# Mutations in a nanobody designed against archaeal ribosomal protein uL29

The target was large ribosomal subunit protein uL29 from Archaea.

Target sequence: MAILRNKEIRSMNKDQLITKMADLNRELIKYRSQIAMGTLPENPGRIKLIKKTIAKIKTSMNNQQEEVKKSNA

Starting nanobody, numbered sequentially along the chain: QVQLQESGGGLVQPGGSLRLSCAASGDVSSILVMGWYRQSPGKQRELVATIIDDDFIYHVYSVKGRFTISRENAKNAWYLQMNSLKPEDTGVYYCHAILYDGRRSWGQGTQVTVSS

Folding the sequences together gives this model.
């Protein structure tokens, strides 16, 4: 189960992608706070999924730099 | 609550350099995203560069290799080093923060003018 599909990421502009990364990082901060207080995360699979989604967004942003500049028709 | 203040703008010749600073005050530990935007006359404000969670750095293509966003954690300041400036870089530069709680804050802007 993916948080965002590649099709959705490709349709988002830079501000939307930054906002989504901010949301995902906020969720990770909550898990890190739980771990720091001695609590195991309730859903370790979601932590990995969030990290993977962040990585996909980073890759998409780097690719979009080249595509936006070229103004592909 | 976070307040942002830009500085370092000015008049510079093409090929020159400027270093913009964004000073943050208030609950700066809550800043997740810091970005630099610019607005040329008659145009919409556009992204220039961003740093997310002090880890992911992104520069738009038109400034990649010329501008560098960075952070100095000890001073609660973010910078935009601008090298090889061109007339098309002229505009008002703003810093923008997204907090961990989702709130956003803009600075007041600093003018950068690149003219021969």
């Amino acid at each position: 189960m993916a948080i965002l599909r590649n099709k959705e990421i490709r349709s988002m502009n830079k501000d939307q992608l930054i906002t989504k990364m901010a949301d995902l990082n906020r969720e990770l901060i909550k898990y890190r706070s739980q771990i720091a207080m001695g609590t195991l995360p309730e859903n370790p699979g979601r932590i990995k999924l969030i990290k993977k989604t962040i990585a996909k967004i980073k890759t998409s942003m780097n690719n979009q730099q080249e595509e936006v500049k070229k103004s592909n028709a | 609550q976070v307040q942002l203040q830009e500085s370092g703008g000015g008049l510079v010749q093409p090929g020159g350099s400027l270093r913009l600073s964004c000073a943050a005050s208030g609950d700066v530990s809550s800043i997740l995203v810091m970005g630099w935007y610019r607005q040329s006359p008659g145009k919409q404000r556009e992204l220039v560069a961003t740093i997310i969670d002090d880890d992911f750095i992104y520069h738009v293509y038109s400034v990649k290799g010329r501008f560098t966003i960075s952070r100095e954690n000890a001073k609660n300041a973010w910078y935009l080093q601008m090298n090889s400036l061109k007339p098309e870089d002229t505009g008002v530069y703003y810093c923008h923060a997204i907090l961990y709680d989702g709130r956003r804050s803009w600075g007041q802007g600093t003018q950068v003018t690149v003219s021969s």

All structures and binding effects described here come from computation rather than measurement.

## Trial 1: D55W and F56L

In comparison to the starting design, the binder carrying D55W and F56L showed a large loss of predicted affinity. In the binder's CDR2, D55 had formed a salt bridge with target K58, while F56 lay against target M21, K58 and M61. The variant could not be placed reliably on the target. Tryptophan removed the complementary charge and leucine the aromatic ring, so either could have been responsible.

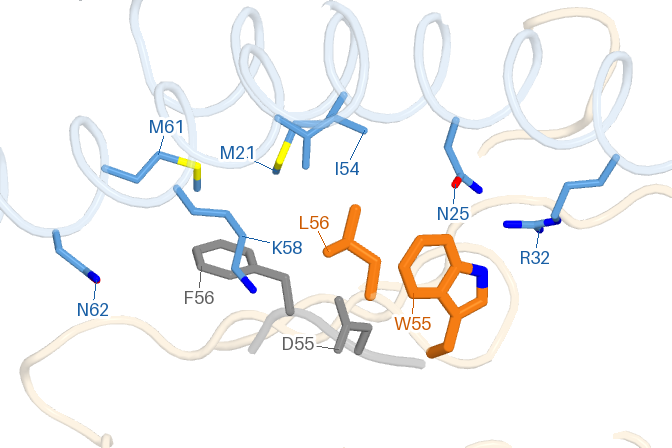
F56L and D55W near target M21, K58 and M61, with old side chains in gray, new ones in orange and target residues in blue. Dashes in these pictures mark polar contacts in a single prediction; only those that persist from model to model count as bonds in the text.

## Trial 2: T50K, I52M and D55E

Carrying T50K, I52M and D55E, the binder formed a predicted interaction far weaker than that of the working design, still the starting sequence. In CDR2, T50 had rested against target I18 and I52 against target M21. No dependable pose emerged. Methionine preserved hydrophobicity and glutamate the negative charge facing target K58, which made the long, charged lysine beside I18 a plausible but unconfirmed cause.

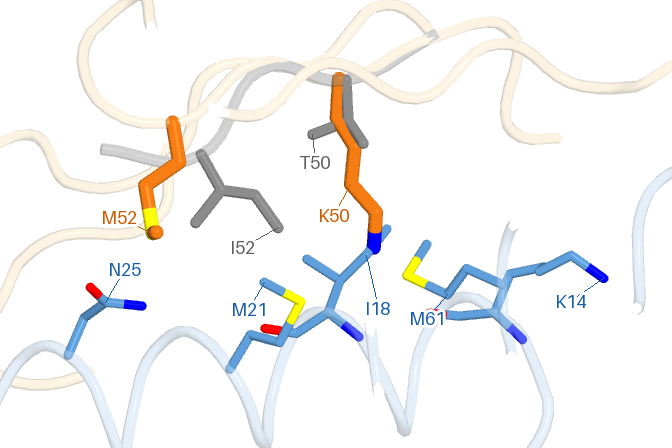
I52M and T50K near target I18 and M21, with the variant laid onto the earlier design's pose.

## Trial 3: V33N

Predicted binding by the V33N variant trailed that of the working design by a wide margin. V33, in the binder's CDR1, had contacted target A22, and its replacement alone left the binding arrangement uncertain. Asparagine is close to valine in size, but its amide needs hydrogen-bonding partners that an alanine side chain cannot supply. The result suggested a preference for a nonpolar residue here.

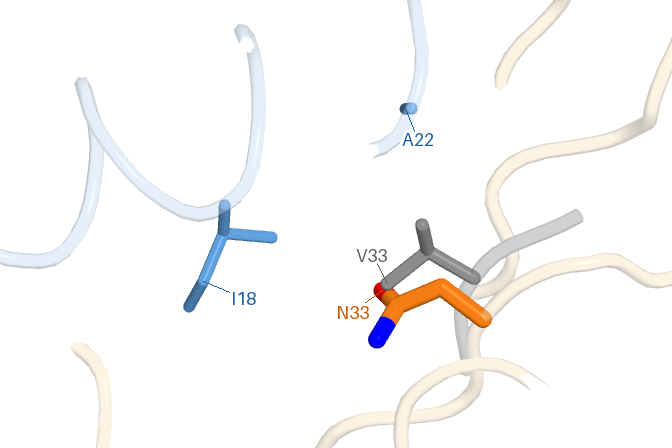
V33N beside target I18 and A22.

## Trial 4: L32I, T50N and Y100K

With L32I, T50N and Y100K, modelled recognition of the target deteriorated. Binder L32, in CDR1, had lain against target A22 and N25. Y100, in CDR3, had contacted target R26 and I29 and made a backbone hydrogen bond to R26. The variant's position was unresolved. Lysine may have been repelled by R26, but isoleucine also reshaped position 32, and asparagine put an amide where T50 had met target I18.

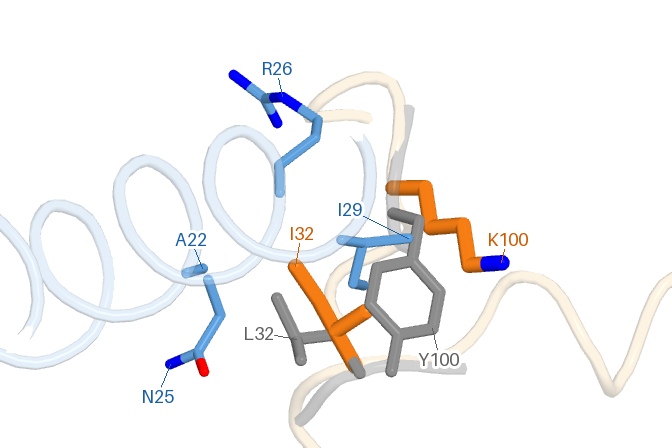
L32I and Y100K near target A22, N25, R26 and I29.

## Trial 5: T50Y, D55T and G102E

Together, T50Y, D55T and G102E pushed predicted binding downward, and no trustworthy complex was obtained. Tyrosine may have been too bulky for the space T50 occupied beside target I18, while threonine at binder position 55 could not keep the salt bridge to target K58. G102, in CDR3, had only grazed target R26. The three contributions could not be separated.

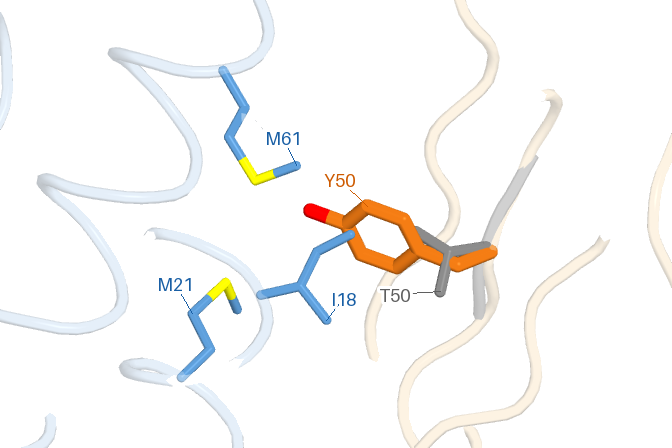
T50Y near target I18, M21 and M61, with the variant laid onto the earlier design's pose.

## Trial 6: V33Y, I52N and D101A

Relative to the working design, the binder carrying V33Y, I52N and D101A showed a steep drop in computed affinity. Binder V33 and I52 had covered the adjacent target residues A22 and M21, whereas D101, in CDR3, had made only marginal contact with target R26. The variant lacked a well-defined pose. A large ring at 33 and a polar amide at 52 could each have disturbed this nonpolar patch, although a cost from D101A was not excluded.

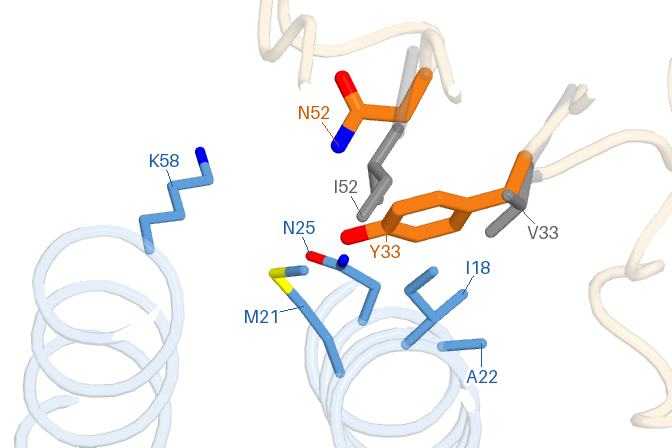
V33Y and I52N near target I18, M21 and A22.

## Trial 7: L32S, H59M and R104N

Carrying L32S, H59M and R104N, the binder was predicted to interact more weakly than the working design, and its orientation was uncertain. Serine offered less surface than leucine to target A22 and N25. Asparagine may have been too short to replace the hydrogen bond from R104, in CDR3, to target T19. H59, in CDR2, had bonded to target Q65 through the backbone, so any effect of methionine was harder to interpret.

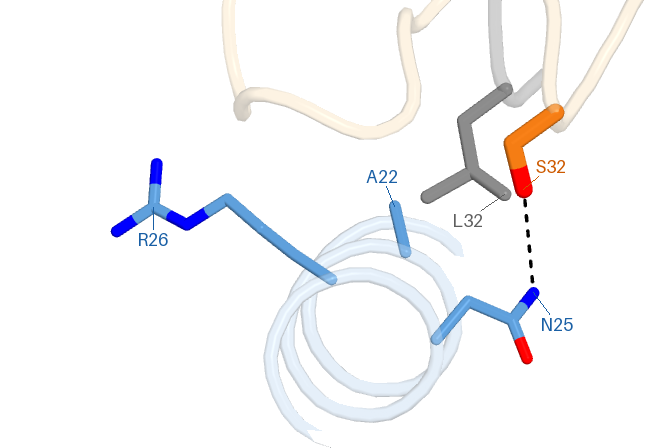
L32S near target A22, N25 and R26.

## Trial 8: F56P and Y100H

Modelled binding by the variant with F56P and Y100H fell short of the working design's, with no reliable placement on the target. Proline removed the binder's ring from target M21, K58 and M61 and constrained the CDR2 backbone. Histidine offered a smaller, more polar ring to target R26 and I29. Either change could have contributed.

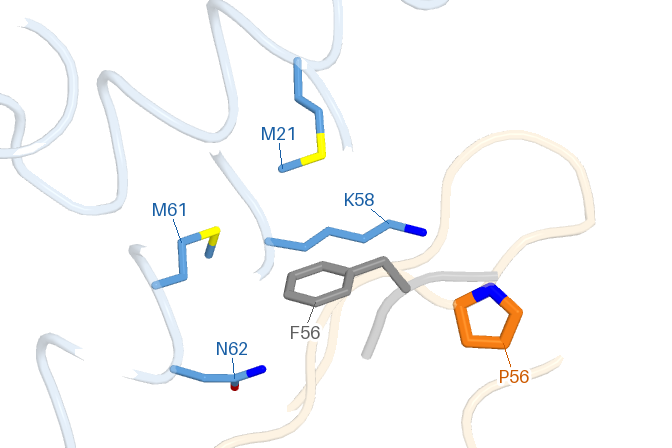
F56P near target M21, K58 and M61.

## Trial 9: D53N

When D53N was made, predicted recognition of the target improved. D53, in the binder's CDR2, had only brushed target N25 and R32, whereas N53 settled against N25 and hydrogen-bonded to it. An amide can both donate and accept hydrogen bonds and is less costly to withdraw from water than a carboxylate, which probably suited this neutral polar partner. The variant became the working design.

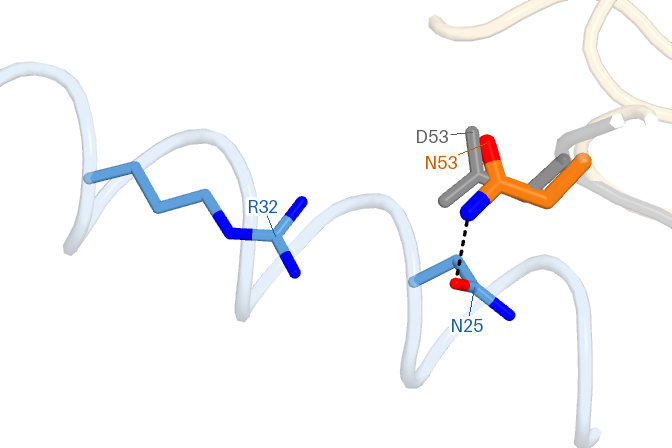
D53N beside target N25 and R32.

## Trial 10: I98L

I98L drove predicted binding sharply downward and left the complex poorly defined. I98, in the binder's CDR3, had made only slight contact with target I18 and A22, which did not explain so large an effect. Since leucine differs from isoleucine only in its branching, the shape of this side chain may have helped to support the loop.

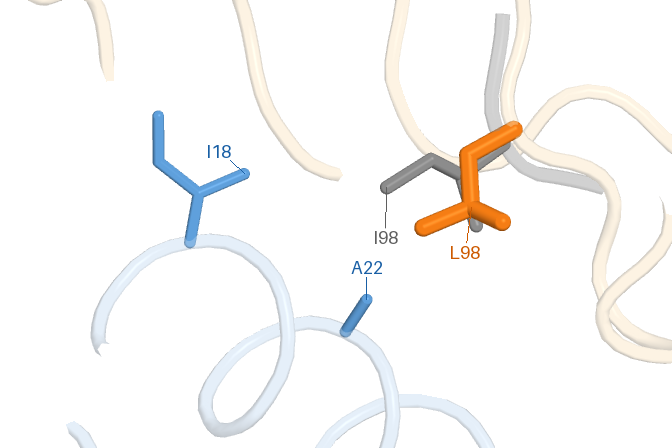
I98L near target I18 and A22.

## Trial 11: L99W

In comparison to the working design, the binder carrying L99W showed essentially no change in predicted affinity. L99, in CDR3, had skimmed target R26, and W99 made no persistent contact with the target. Elsewhere, binder L32 gained contact with target R26 and framework Y61 with target Q65, while R104 lost its hydrogen bond to target T19. These shifts may have offset one another, and the mutation was not retained.

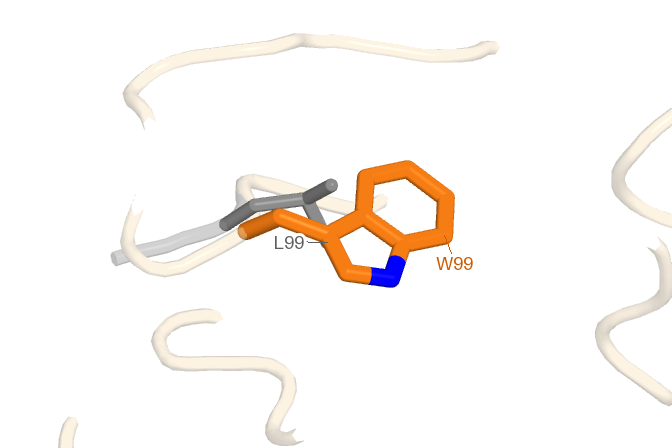
L99W, with no target residue close enough to be drawn.

## Trial 12: F56L

Carrying F56L alone, the binder formed a much weaker modelled interaction than the working design, with no credible pose. This isolated one of the mutations from trial 1. Leucine is also hydrophobic, so hydrophobicity alone was evidently insufficient. A broad, flat ring was probably needed to span target M21, M61 and the aliphatic part of K58.

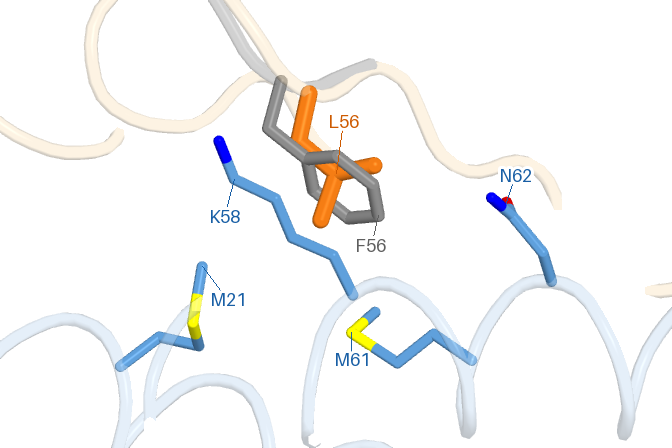
F56L near target M21, K58 and M61.

## Trial 13: D55W and H59G

Computed binding by the variant with D55W and H59G lagged far behind that of the working design, and its pose was unreliable. Binder D55 by now only grazed target K58, so a lost salt bridge was an unlikely explanation. Tryptophan may have crowded the site, or glycine may have loosened the backbone through which H59 bonded to target Q65.

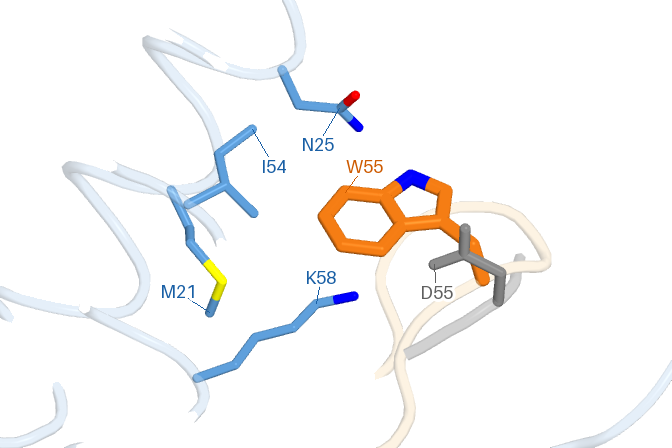
D55W near target M21, N25 and K58.

## Trial 14: G102S

With G102S, predicted recognition continued about as before. Where glycine had made only glancing contact with target R26, serine hydrogen-bonded to it, and binder L99 gained a backbone hydrogen bond to the same arginine. Exposed hydrogen bonds often do little more than replace bonds to water, which may explain the lack of benefit. The mutation was not carried forward.

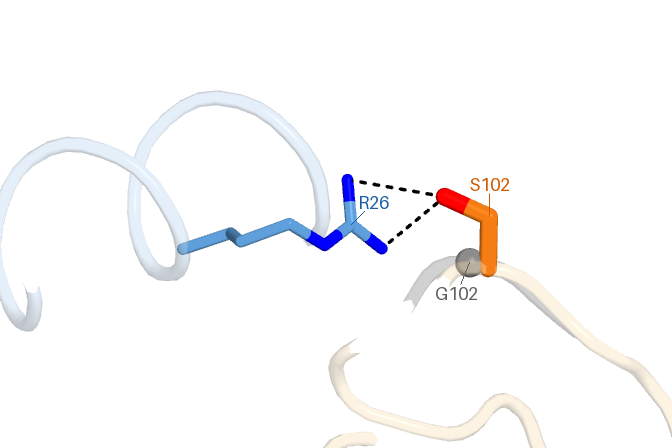
G102S beside target R26.

## Trial 15: T50V and Y100L

Jointly, T50V and Y100L pushed predicted binding upward. V50 kept the contact with target I18, exchanging threonine's hydroxyl for a methyl group without changing shape. This plausibly suited a nonpolar neighbor better than the lysine, asparagine or tyrosine tried earlier. In the working design, binder Y100 had rested against target I29, whereas L100 instead made a backbone hydrogen bond to target R26. Neither mutation was tested alone, and both entered the working design.

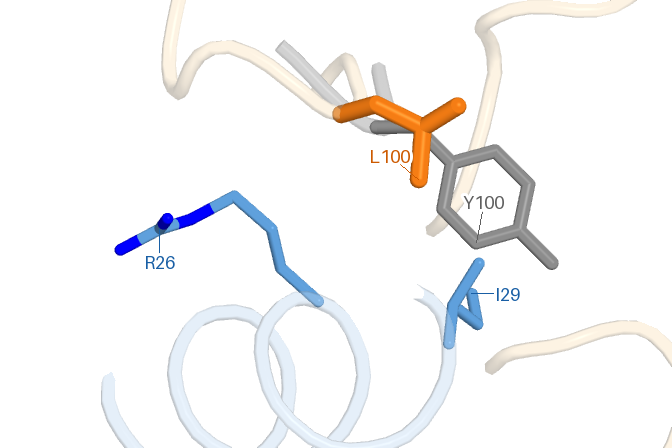
Y100L near target R26 and I29.

## Trial 16: L32W and H59Y

Against the updated working design, the binder carrying L32W and H59Y showed a large loss of expected affinity and could not be positioned with confidence. Binder L32 had fitted against target A22, N25 and R26, where tryptophan may have been too large. H59Y also altered the residue whose backbone bonded to target Q65. Every variant at either position had fared worse, but always with other mutations present.

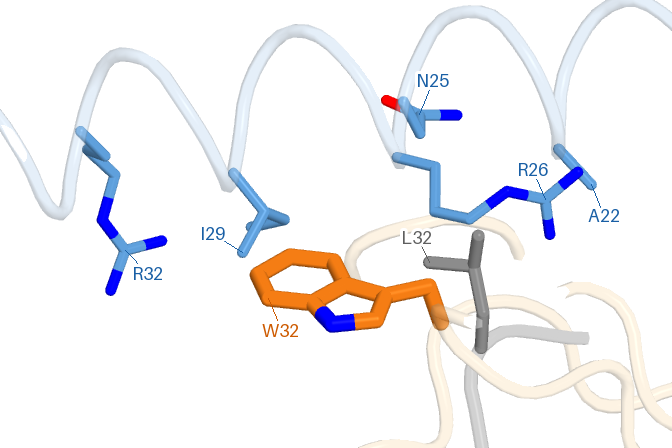
L32W near target A22, N25 and R26.

## Trial 17: N53D and F56L

Carrying N53D and F56L, the binder was predicted to interact far more weakly than the working design, and no convincing pose was found. N53D reversed the mutation that had supplied a hydrogen bond to target N25, and F56L again took the ring away from target M21, K58 and M61. Trials 9 and 12 suggested that both were unfavorable.

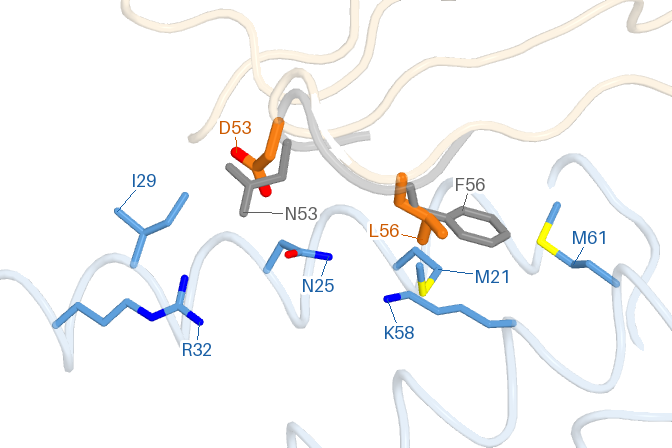
F56L and N53D near target M21, N25, K58 and M61, with the variant laid onto the earlier design's pose.

## Trial 18: F56W, G102E and R103G

Predicted binding by the variant with F56W, G102E and R103G surpassed that of the working design. W56 kept the contacts with target M21, K58 and M61, and its larger ring may have covered them more fully. In CDR3, position 102 had lacked a stable contact, but E102 lay against target R26, though also near the like charge of target D23. Neither R103 nor G103 engaged the target consistently. Binder framework residue V60 gained contact with target K14, while N53 no longer rested against target N25. No mutation could be credited individually, and all three were retained.

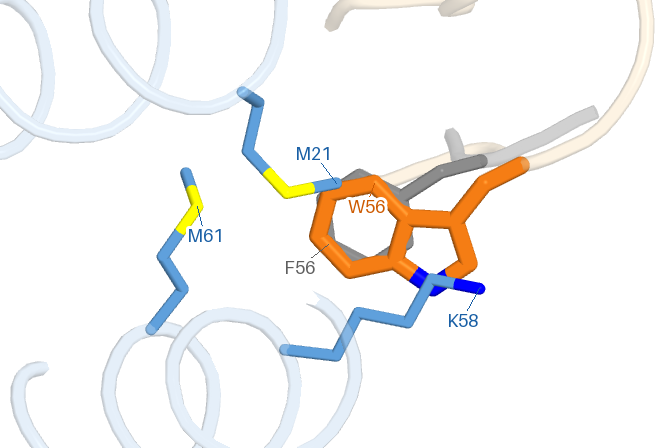
F56W beside target M21, K58 and M61.

## The final design

The best design overall came from trial 18 and carried T50V, D53N, F56W, Y100L, G102E and R103G. Its interface was modelled with confidence, and its predicted binding was far better than that of the starting nanobody.

Final sequence: QVQLQESGGGLVQPGGSLRLSCAASGDVSSILVMGWYRQSPGKQRELVAVIINDDWIYHVYSVKGRFTISRENAKNAWYLQMNSLKPEDTGVYYCHAILLDEGRSWGQGTQVTVSS

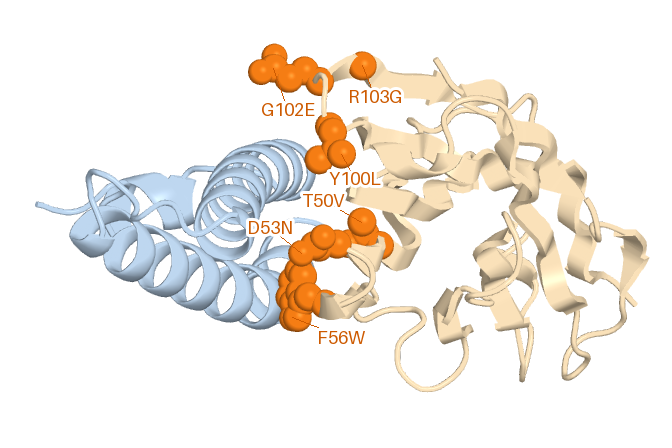
The whole final complex, with the target in pale blue, the binder in pale orange and side chains that differ from the start as orange spheres.

## What the predictions favored against uL29

The predictions favored close nonpolar coverage of the target's helical surface. The clearest preference was for a large aromatic residue, phenylalanine or tryptophan, at binder position 56, facing target M21, K58 and M61. Beside it, binder Y58 contacted target K14, M61 and Q65. Aliphatic side chains of modest size covered the rest: binder L47 and V50 at target I18, I52 at target M21, and L32 and V33 at target A22.

Polar contacts surrounded this core. Binder Y37 bonded to target D15 and R104 to target T19, while backbone hydrogen bonds linked binder H59 to target Q65, and L99 and L100 to target R26. Asparagine was preferred to aspartate at binder position 53, although its contact with target N25 was not prominent in the final complex. Positions 99 and 102 tolerated change, but neither added bulk at 99 nor new hydrogen bonds from serine at 102 improved predicted binding.

The mutations most clearly to be avoided were V33N, F56L and I98L, each of which alone caused a large predicted loss. On the weaker evidence of combined mutations, the predictions also disfavored charged, amide or bulky side chains at 50, large rings at 32 and 33, and replacement of I52, D55 or H59.